Designing a minibinder against a Ktedonobacterales TetR family regulator

The target is a TetR family transcriptional regulator from Ktedonobacterales, possibly a single domain of it.

Target sequence: MNPKDQRVDAQHNRAAILAAAHDLLSTHKTVSLNAIAKKAGVANGTLYRHFSTREELILELYCHDVQRHADTVDQLLQEMEPLAALRVWIEQLAVYARMKHGLGEALTKAAESNVVQRTYQPVIQALSCLLKKAEDAGQIRSNIIPDDVLLVAGALWRVPQDQAGIKQAERLLDLILRGLR

Starting binder, 75 residues: GKSKEEILEEKKAFLEEVAKEMRRLVEEYHAKHGYSEEAEEVAEVLIKAGEKNVDKWPFAQFNWALFILYAYLHQ

Predicted complex (target, then binder):
């Protein structure tokens, strides 16, 4: 077998496993690795070669999902002006980060993991891109520091999860975005 | 500008505030859903990660650790 074909097959299998896990763990509190392998269309042994434990899979899925949200920046910028894209992207961050079942067990068992660093980097890079595009378009001031924006945006995820909280988050985001102008 | 030592002390103080907020969120969670040893452990893991990286992380990264806890508690 050609080594390049093995790498392509392994990349395909990893993506299929993560997609299956995404679907199953978004709706179920407990999902076996065997069920994930079945939905992914891979043998159990193939899954275990990619993810030795359930905790490893869940952490990799979390990092993958955060990266996927970070990657939506390009599509948003094709669809709307940069400042509008920034608003949508920040709103979706709170929704997208609502996590799959099993995250707590994974976080406690993988205490030596770098999950905070691995998820922070794509988020701050995506935010930096949006802010630069908005600056280039003349929609915000120059010299806005992305870390400051992420710090202030933290208030958005502390609002209540009901209708009043949704409206409060909208008002807070409006204040944040007006502050960039 | 500020010295490295001054910036580090500011980060330590910020981490203390982040840790207080994390523990407050866990207590709020307990009041609503009952005691959860796992929620306490998740918060302490994230606090310790910040402590191990207090000299390396930008301020926003401590707040990002808080976001991960929030996402966990509201899953």
């Amino acid at each position: 077998m050609n080594p390049k074909d093995q790498r392509v097959d392994a990349q395909h299998n990893r993506a299929a496993i993560l997609a299956a896990a995404h679907d199953l763990l978004s709706t179920h509190k407990t999902v076996s690795l065997n069920a994930i392998a079945k939905k992914a269309g891979v043998a159990n042994g193939t899954l275990y070669r990619h993810f030795s434990t359930r905790e490893e899979l869940i952490l990799e899925l979390y990092c993958h999902d955060v990266q996927r949200h970070a990657d939506t920046v390009d599509q948003l910028l094709q669809e709307m002006e940069p400042l509008a894209a920034l608003r949508v992207w920040i709103e979706q961050l709170a929704v997208y980060a609502r996590m799959k079942h099993g995250l707590g067990e994974a976080l406690t068992k993988a205490a030596e993991s770098n999950v905070v660093q691995r998820t922070y980097q794509p988020v701050i890079q995506a935010l930096s891109c949006l802010l630069k595009k908005a600056e280039d378009a003349g929609q915000i001031r120059s010299n806005i520091i992305p870390d400051d924006v992420l710090l202030v945006a933290g208030a958005l995820w502390r609002v209540p999860q009901d209708q009043a909280g949704i409206k409060q988050a909208e008002r807070l985001l409006d204040l944040i975005l007006r502050g960039l102008r | 500008g500020k010295s490295k030592e001054e910036i580090l002390e500011e980060k330590k103080a910020f981490l203390e505030e982040v840790a207080k907020e994390m523990r407050r969120l866990v207590e709020e969670y307990h009041a609503k859903h009952g005691y959860s040893e796992e929620a306490e452990e998740v918060a302490e893991v994230l606090i310790k990660a910040g402590e191990k990286n207090v000299d390396k992380w930008p301020f926003a990264q401590f707040n990002w650790a808080l976001f991960i806890l929030y996402a966990y508690l509201h899953q």

The site is mostly helical. The binder's second helix lies along target G104 to E112, while its third crosses a largely nonpolar surface that includes target L93, V116, Y120, L151 and W157, with the charged D147 and R158 alongside. Every structure and outcome here comes from computational prediction, with nothing measured in a laboratory.

The first variant combines V42→I, L46→Y and Y72→F. Binder V42 rests on target G104 and L107, L46 grazes target V116, and Y72 covers target L103 and G104. It scores far below the starting design. Y46 gains contact with V116, but I42 loses L107 and F72 trades L103 for target M99. Added bulk on the second helix may disturb its seating, though no replacement is isolated.

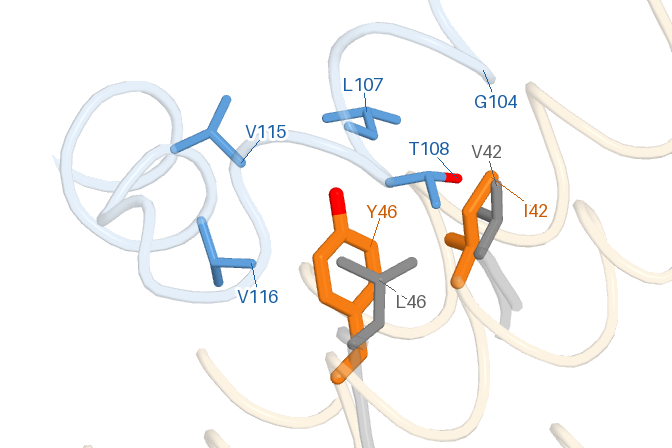
V42→I and L46→Y near target G104, L107 and V116, with old side chains gray, new ones orange and target residues blue. Here and below, any dashes link polar atoms that lie close in one sampled model; the text counts only contacts that most of the models share.

P58→R and A60→L alter the entry to the third helix, where loop residue P58 touches target Y120 and D147, and A60 meets target D147 and L150. The pair scores far below the start. Although R58 forms a salt bridge with D147, binder W64 loses target L93 and binder F14 loses target L151, suggesting that the larger residues displace existing packing.

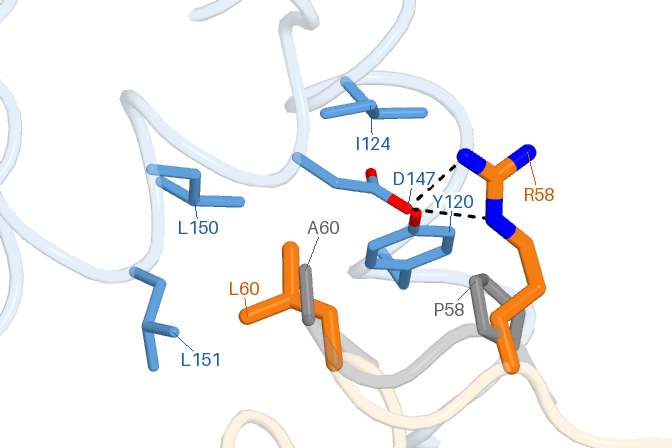
P58→R and A60→L beside target Y120, D147 and L150.

Next come E38→S, E41→I and A71→L. Binder E38 lies against target G104, E41 skims target T108, and A71 sits on target A97. This scores far below the start. I41 settles on T108 and L71 reaches target R98, but S38 gives up G104, a loss the added nonpolar contact may not repay.

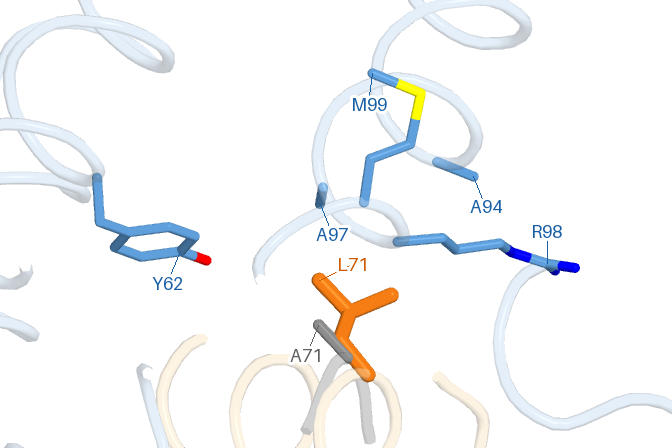
A71→L near target A97 and R98.

E37→P and E41→K replace second-helix glutamates, the former without lasting target contact and the latter just brushing target T108. The variant scores about level with the start and is not kept. K41 leans on T108, while binder Y70 loses its hydrogen bond to target Q161. Neither acid appears essential.

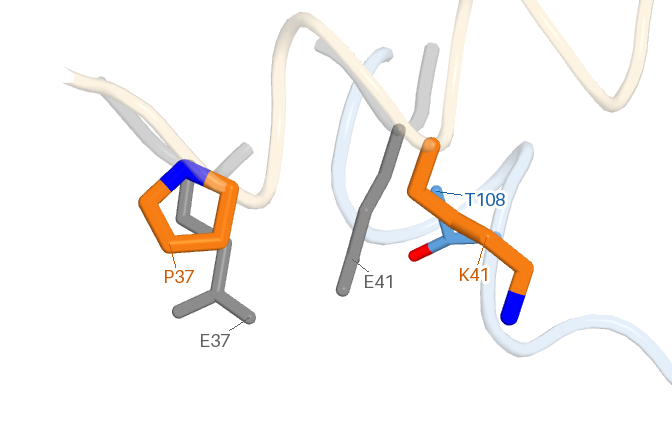
E37→P and E41→K with target T108.

E41→F, F67→A and Y72→F follow. Binder E41 is close to target T108, F67 presses on target A94, A97 and W157, and Y72 on target L103 and G104. The result scores far below the start, and the binder cannot be placed reliably. Removing the ring at 67 plausibly leaves a cavity, but the other replacements may contribute.

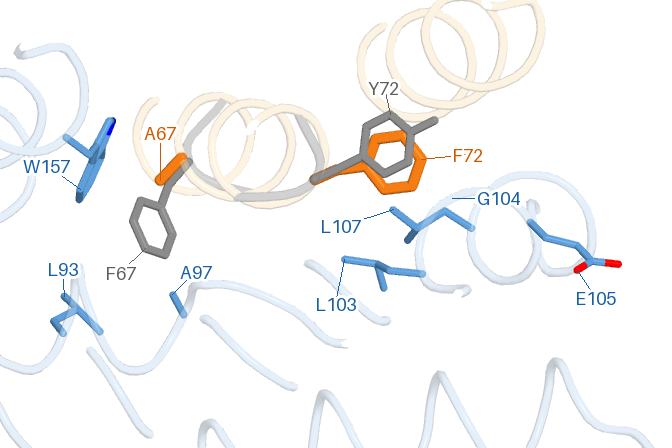
F67→A and Y72→F laid onto the earlier pose, near target A97, L103 and W157.

A60→S and A71→M change third-helix alanines, one against target D147 and L150, the other against target A97. Together they score above the start, and both enter the running best. S60 hydrogen-bonds to target Y120 and D147, also engaging D147 through its backbone, while M71 lies against target R98. A small hydroxyl seems well suited to those polar partners, though methionine may share the credit.

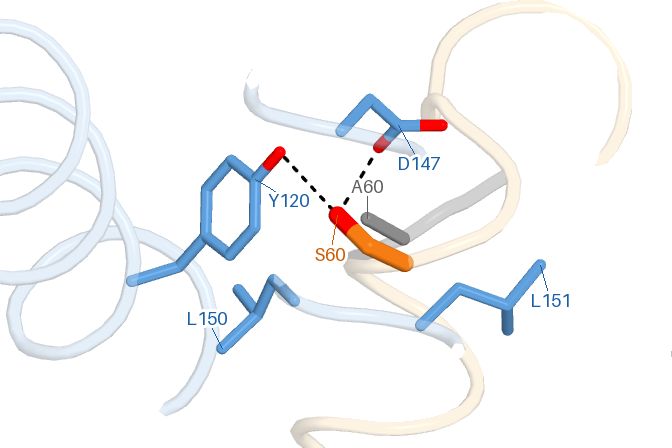
A60→S among target Y120, D147, L150 and L151.

In this design binder F67 touches target A94 and W157, and Y72 touches target G104. With F67→Y and Y72→I, the variant scores about the same as the running best and is set aside. Y67 retains W157 and I72 meets target L103 and G104, so similar packing probably survives.

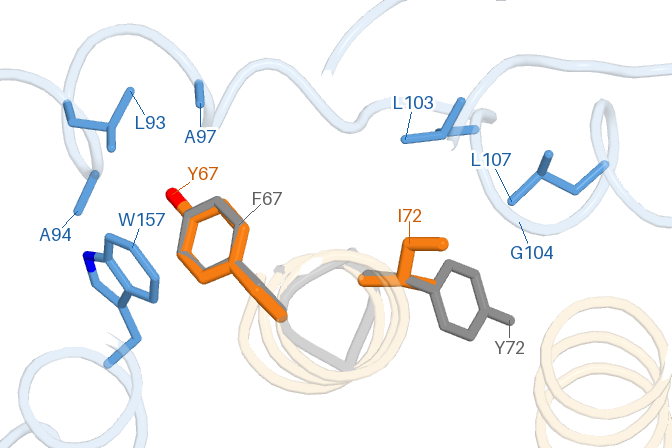
F67→Y and Y72→I near target L103, G104 and W157.

E38→L and F67→M replace the glutamate on target G104 and the ring on target A94 and W157. They score far below the running best, with no dependable placement. Flexible methionine may substitute poorly for a flat ring, or losing E38 may matter; there are no contacts to decide between these.

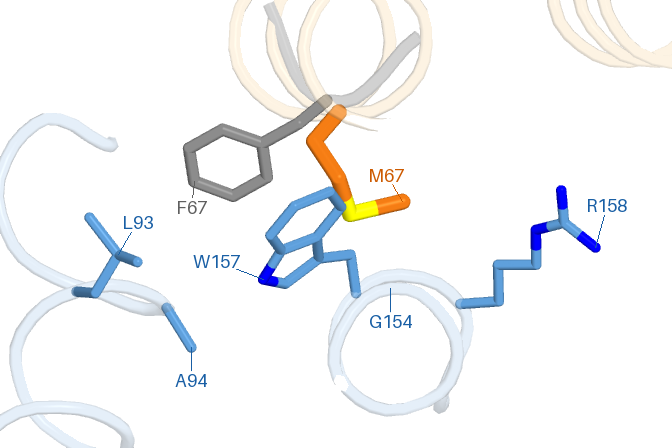
F67→M laid onto the earlier pose, near target A94 and W157.

Q61→H, F67→Q and I68→T run along the third helix. Binder Q61 contacts target Y120, F67 contacts target A94 and W157, and I68 contacts target V116. The combination scores far below the running best. Q67 hydrogen-bonds to W157, but the binder shifts, T68 has no lasting partner, and binder S60 loses its bonds to target D147. Polar side chains probably suit this nonpolar stretch poorly.

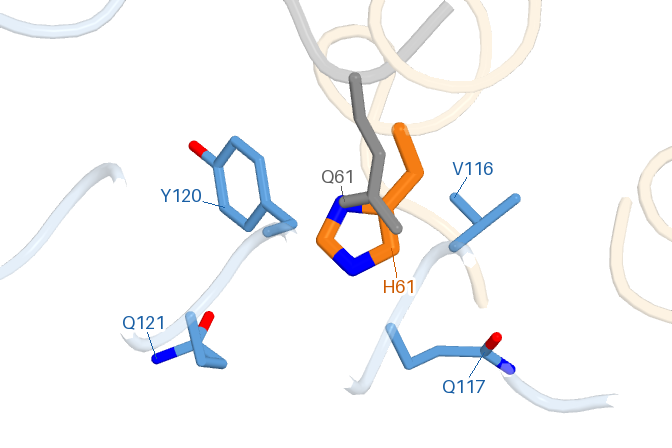
Q61→H beside target V116, Q117 and Y120.

G1→S, N63→D and M71→N change the free amino terminus, an asparagine on target L151 and the methionine on target R98. This variant scores above the running best, and all its replacements carry forward. S1 still has no steady contact, D63 keeps L151 and adds a salt bridge to target R158, and N71 hydrogen-bonds to target Y62. Either new polar pairing could account for the gain.

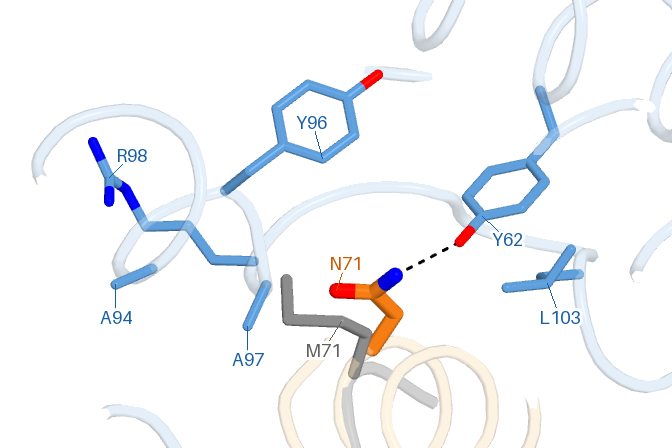
M71→N near target Y62, A97 and R98.

Binder E38 still rests on target G104, and I68 now nestles among target Y62, V115 and V116. Introducing E38→H and I68→W gives a design that scores far below the running best. Its position on the target is uncertain. Tryptophan may be too large for the space isoleucine fills, although the change at 38 confounds that reading.

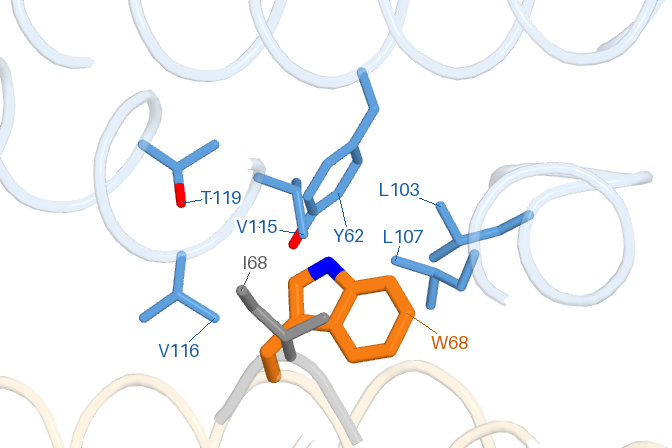
I68→W laid onto the earlier pose, near target Y62, V115 and V116.

F67→Y and Y72→K alter the rings touching target W157 and target L103 and G104, respectively. The pair scores far below the running best. The binder docks differently, with Y67 on target V116, Q117 and Y120, and K72 disengaged. Since Y67 is tolerated alongside I72 in an earlier background, a charge at 72 is the likelier cause.

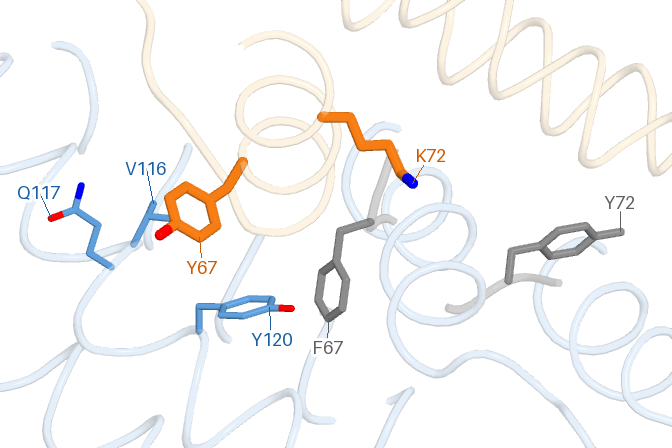
F67→Y and Y72→K near target V116, Q117 and Y120, with the old binder laid onto the new pose.

S60→N and L66→S replace the serine bonded to target Y120 and D147 and a leucine at the fringe of target R158. This scores far below the running best. S66 gains a hydrogen bond to R158, but N60 makes none of the old serine's bonds, suggesting that position 60 needs a particular geometry as well as polarity.

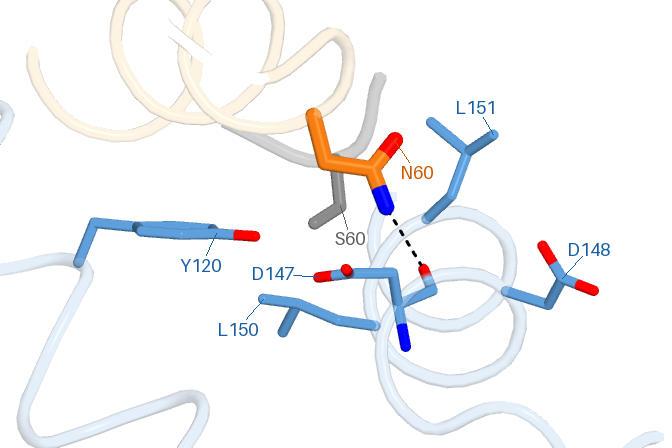
S60→N beside target Y120, D147 and L151.

E38→L, Q61→T and N71→S change residues that touch target G104, lean on target Y120 and hydrogen-bond to target Y62, in that order. The variant scores far below the running best and yields no trustworthy arrangement. Serine may fall short of Y62, but E38→L also appears in an earlier variant that cannot be placed.

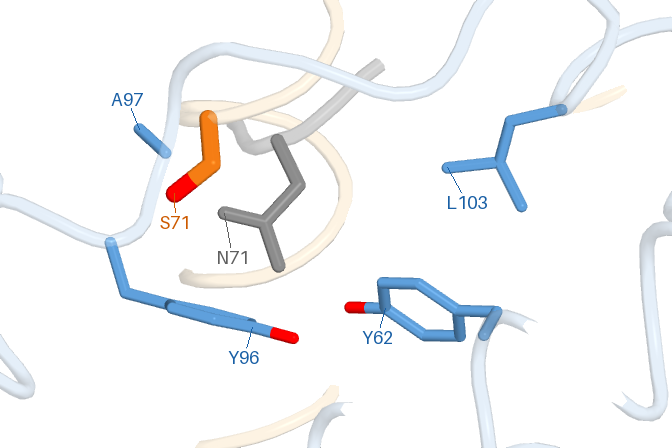
N71→S laid onto the earlier pose, near target Y62 and A97.

Q61→V and Q75→D replace the glutamine on target Y120 and the terminal one on target K100. They score far below the running best, again without a reliable pose. An acid near lysine looks reasonable, and valine's branching may strain the helix, but the cause remains unresolved.

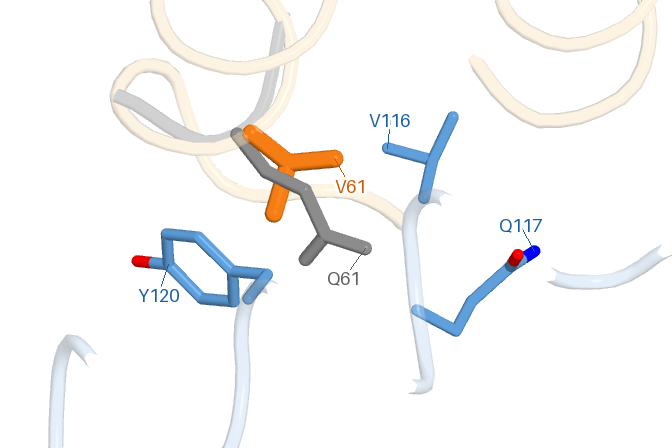
Q61→V laid onto the earlier pose, near target Q117 and Y120.

V42→I and V45→I enlarge second-helix valines, the first on target G104 and L107, the second lightly touching target L107 and T108. The design scores far below the running best. Both isoleucines reach T108, yet the binder shifts and its N71 loses the bond to target Y62. The extra bulk may wedge this helix out of position.

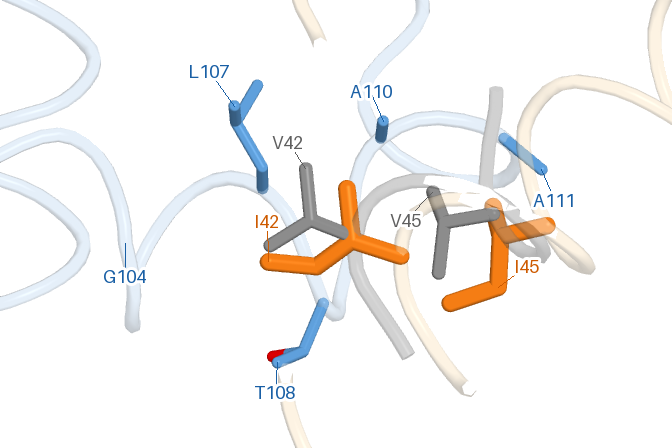
V42→I and V45→I along target G104, L107 and T108.

S60→K and D63→H change the hydrogen-bond partner of target Y120 and D147 and the salt-bridge partner of target R158. The result scores far below the running best. K60 touches D147 without forming a salt bridge, and H63 keeps only target L151. Losing both polar anchors likely explains the drop.

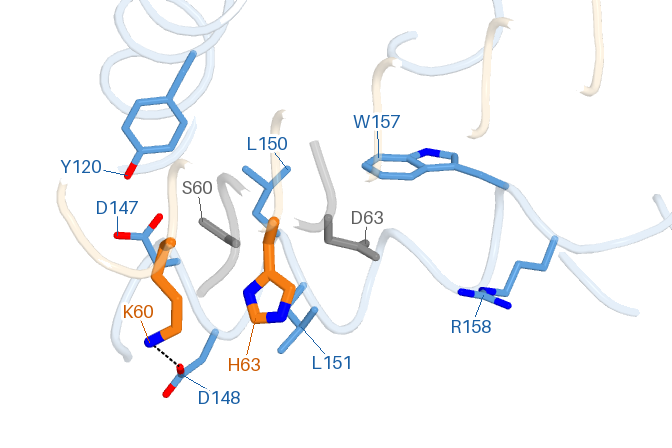
S60→K and D63→H near target D147, L151 and R158.

V45→A and L69→F replace the valine skimming target L107 and T108 and a third-helix leucine with no lasting target contact. The variant scores above the running best and succeeds it. A45 sits on T108, binder L46 reaches target A110, and binder K48 and A49 meet target A111. Alanine may let the helix approach more closely, while F69, still off the interface, could act through the binder's own packing.

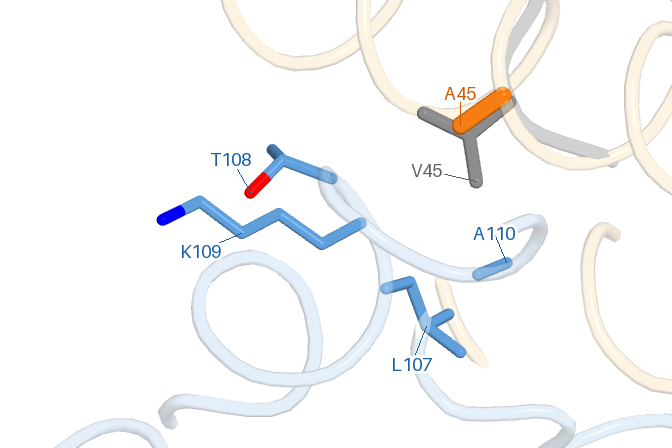
V45→A beside target L107, T108 and A110.

This last design is the best overall, scoring far above the start with a confidently predicted interface. Its net replacements are G1→S, V45→A, A60→S, N63→D, L69→F and A71→N.

Final binder: SKSKEEILEEKKAFLEEVAKEMRRLVEEYHAKHGYSEEAEEVAEALIKAGEKNVDKWPFSQFDWALFIFYNYLHQ

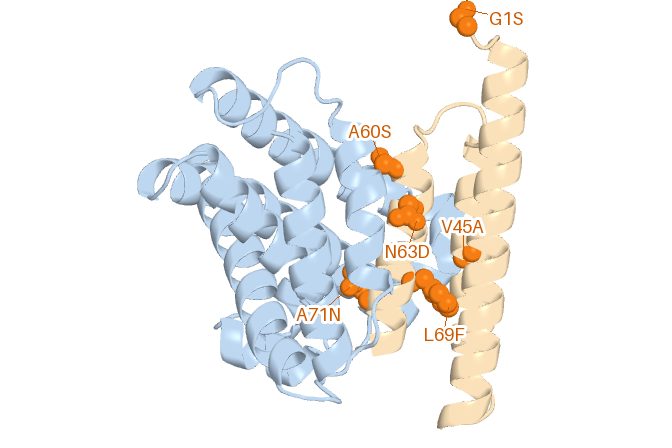
The final complex, with the target pale blue, the binder pale orange and side chains that differ from the start as orange spheres.

The predictions favor a third helix with a nonpolar center and well-matched polar flanks. Binder W64, never varied, lies among target L93, T119, Y120 and V123. Around it, the preferred binder has an aromatic ring at 67 against target W157, isoleucine at 68 against target V116, and tyrosine or isoleucine at 72 over target L103 and G104. The favored polar residues are serine at 60 for target Y120 and D147, aspartate at 63 for target R158, and asparagine at 71 for target Y62. On the second helix, compact side chains at 42 and 45 are expected to fit best.

The predictions argue against added bulk at binder positions 42, 45, 60 and 68, a nonaromatic residue at 67, lysine at 72, and giving up E38 or Q61. Each of these preferences is inferred from grouped replacements. Across them, a new contact seldom appears to compensate for disturbing these anchors.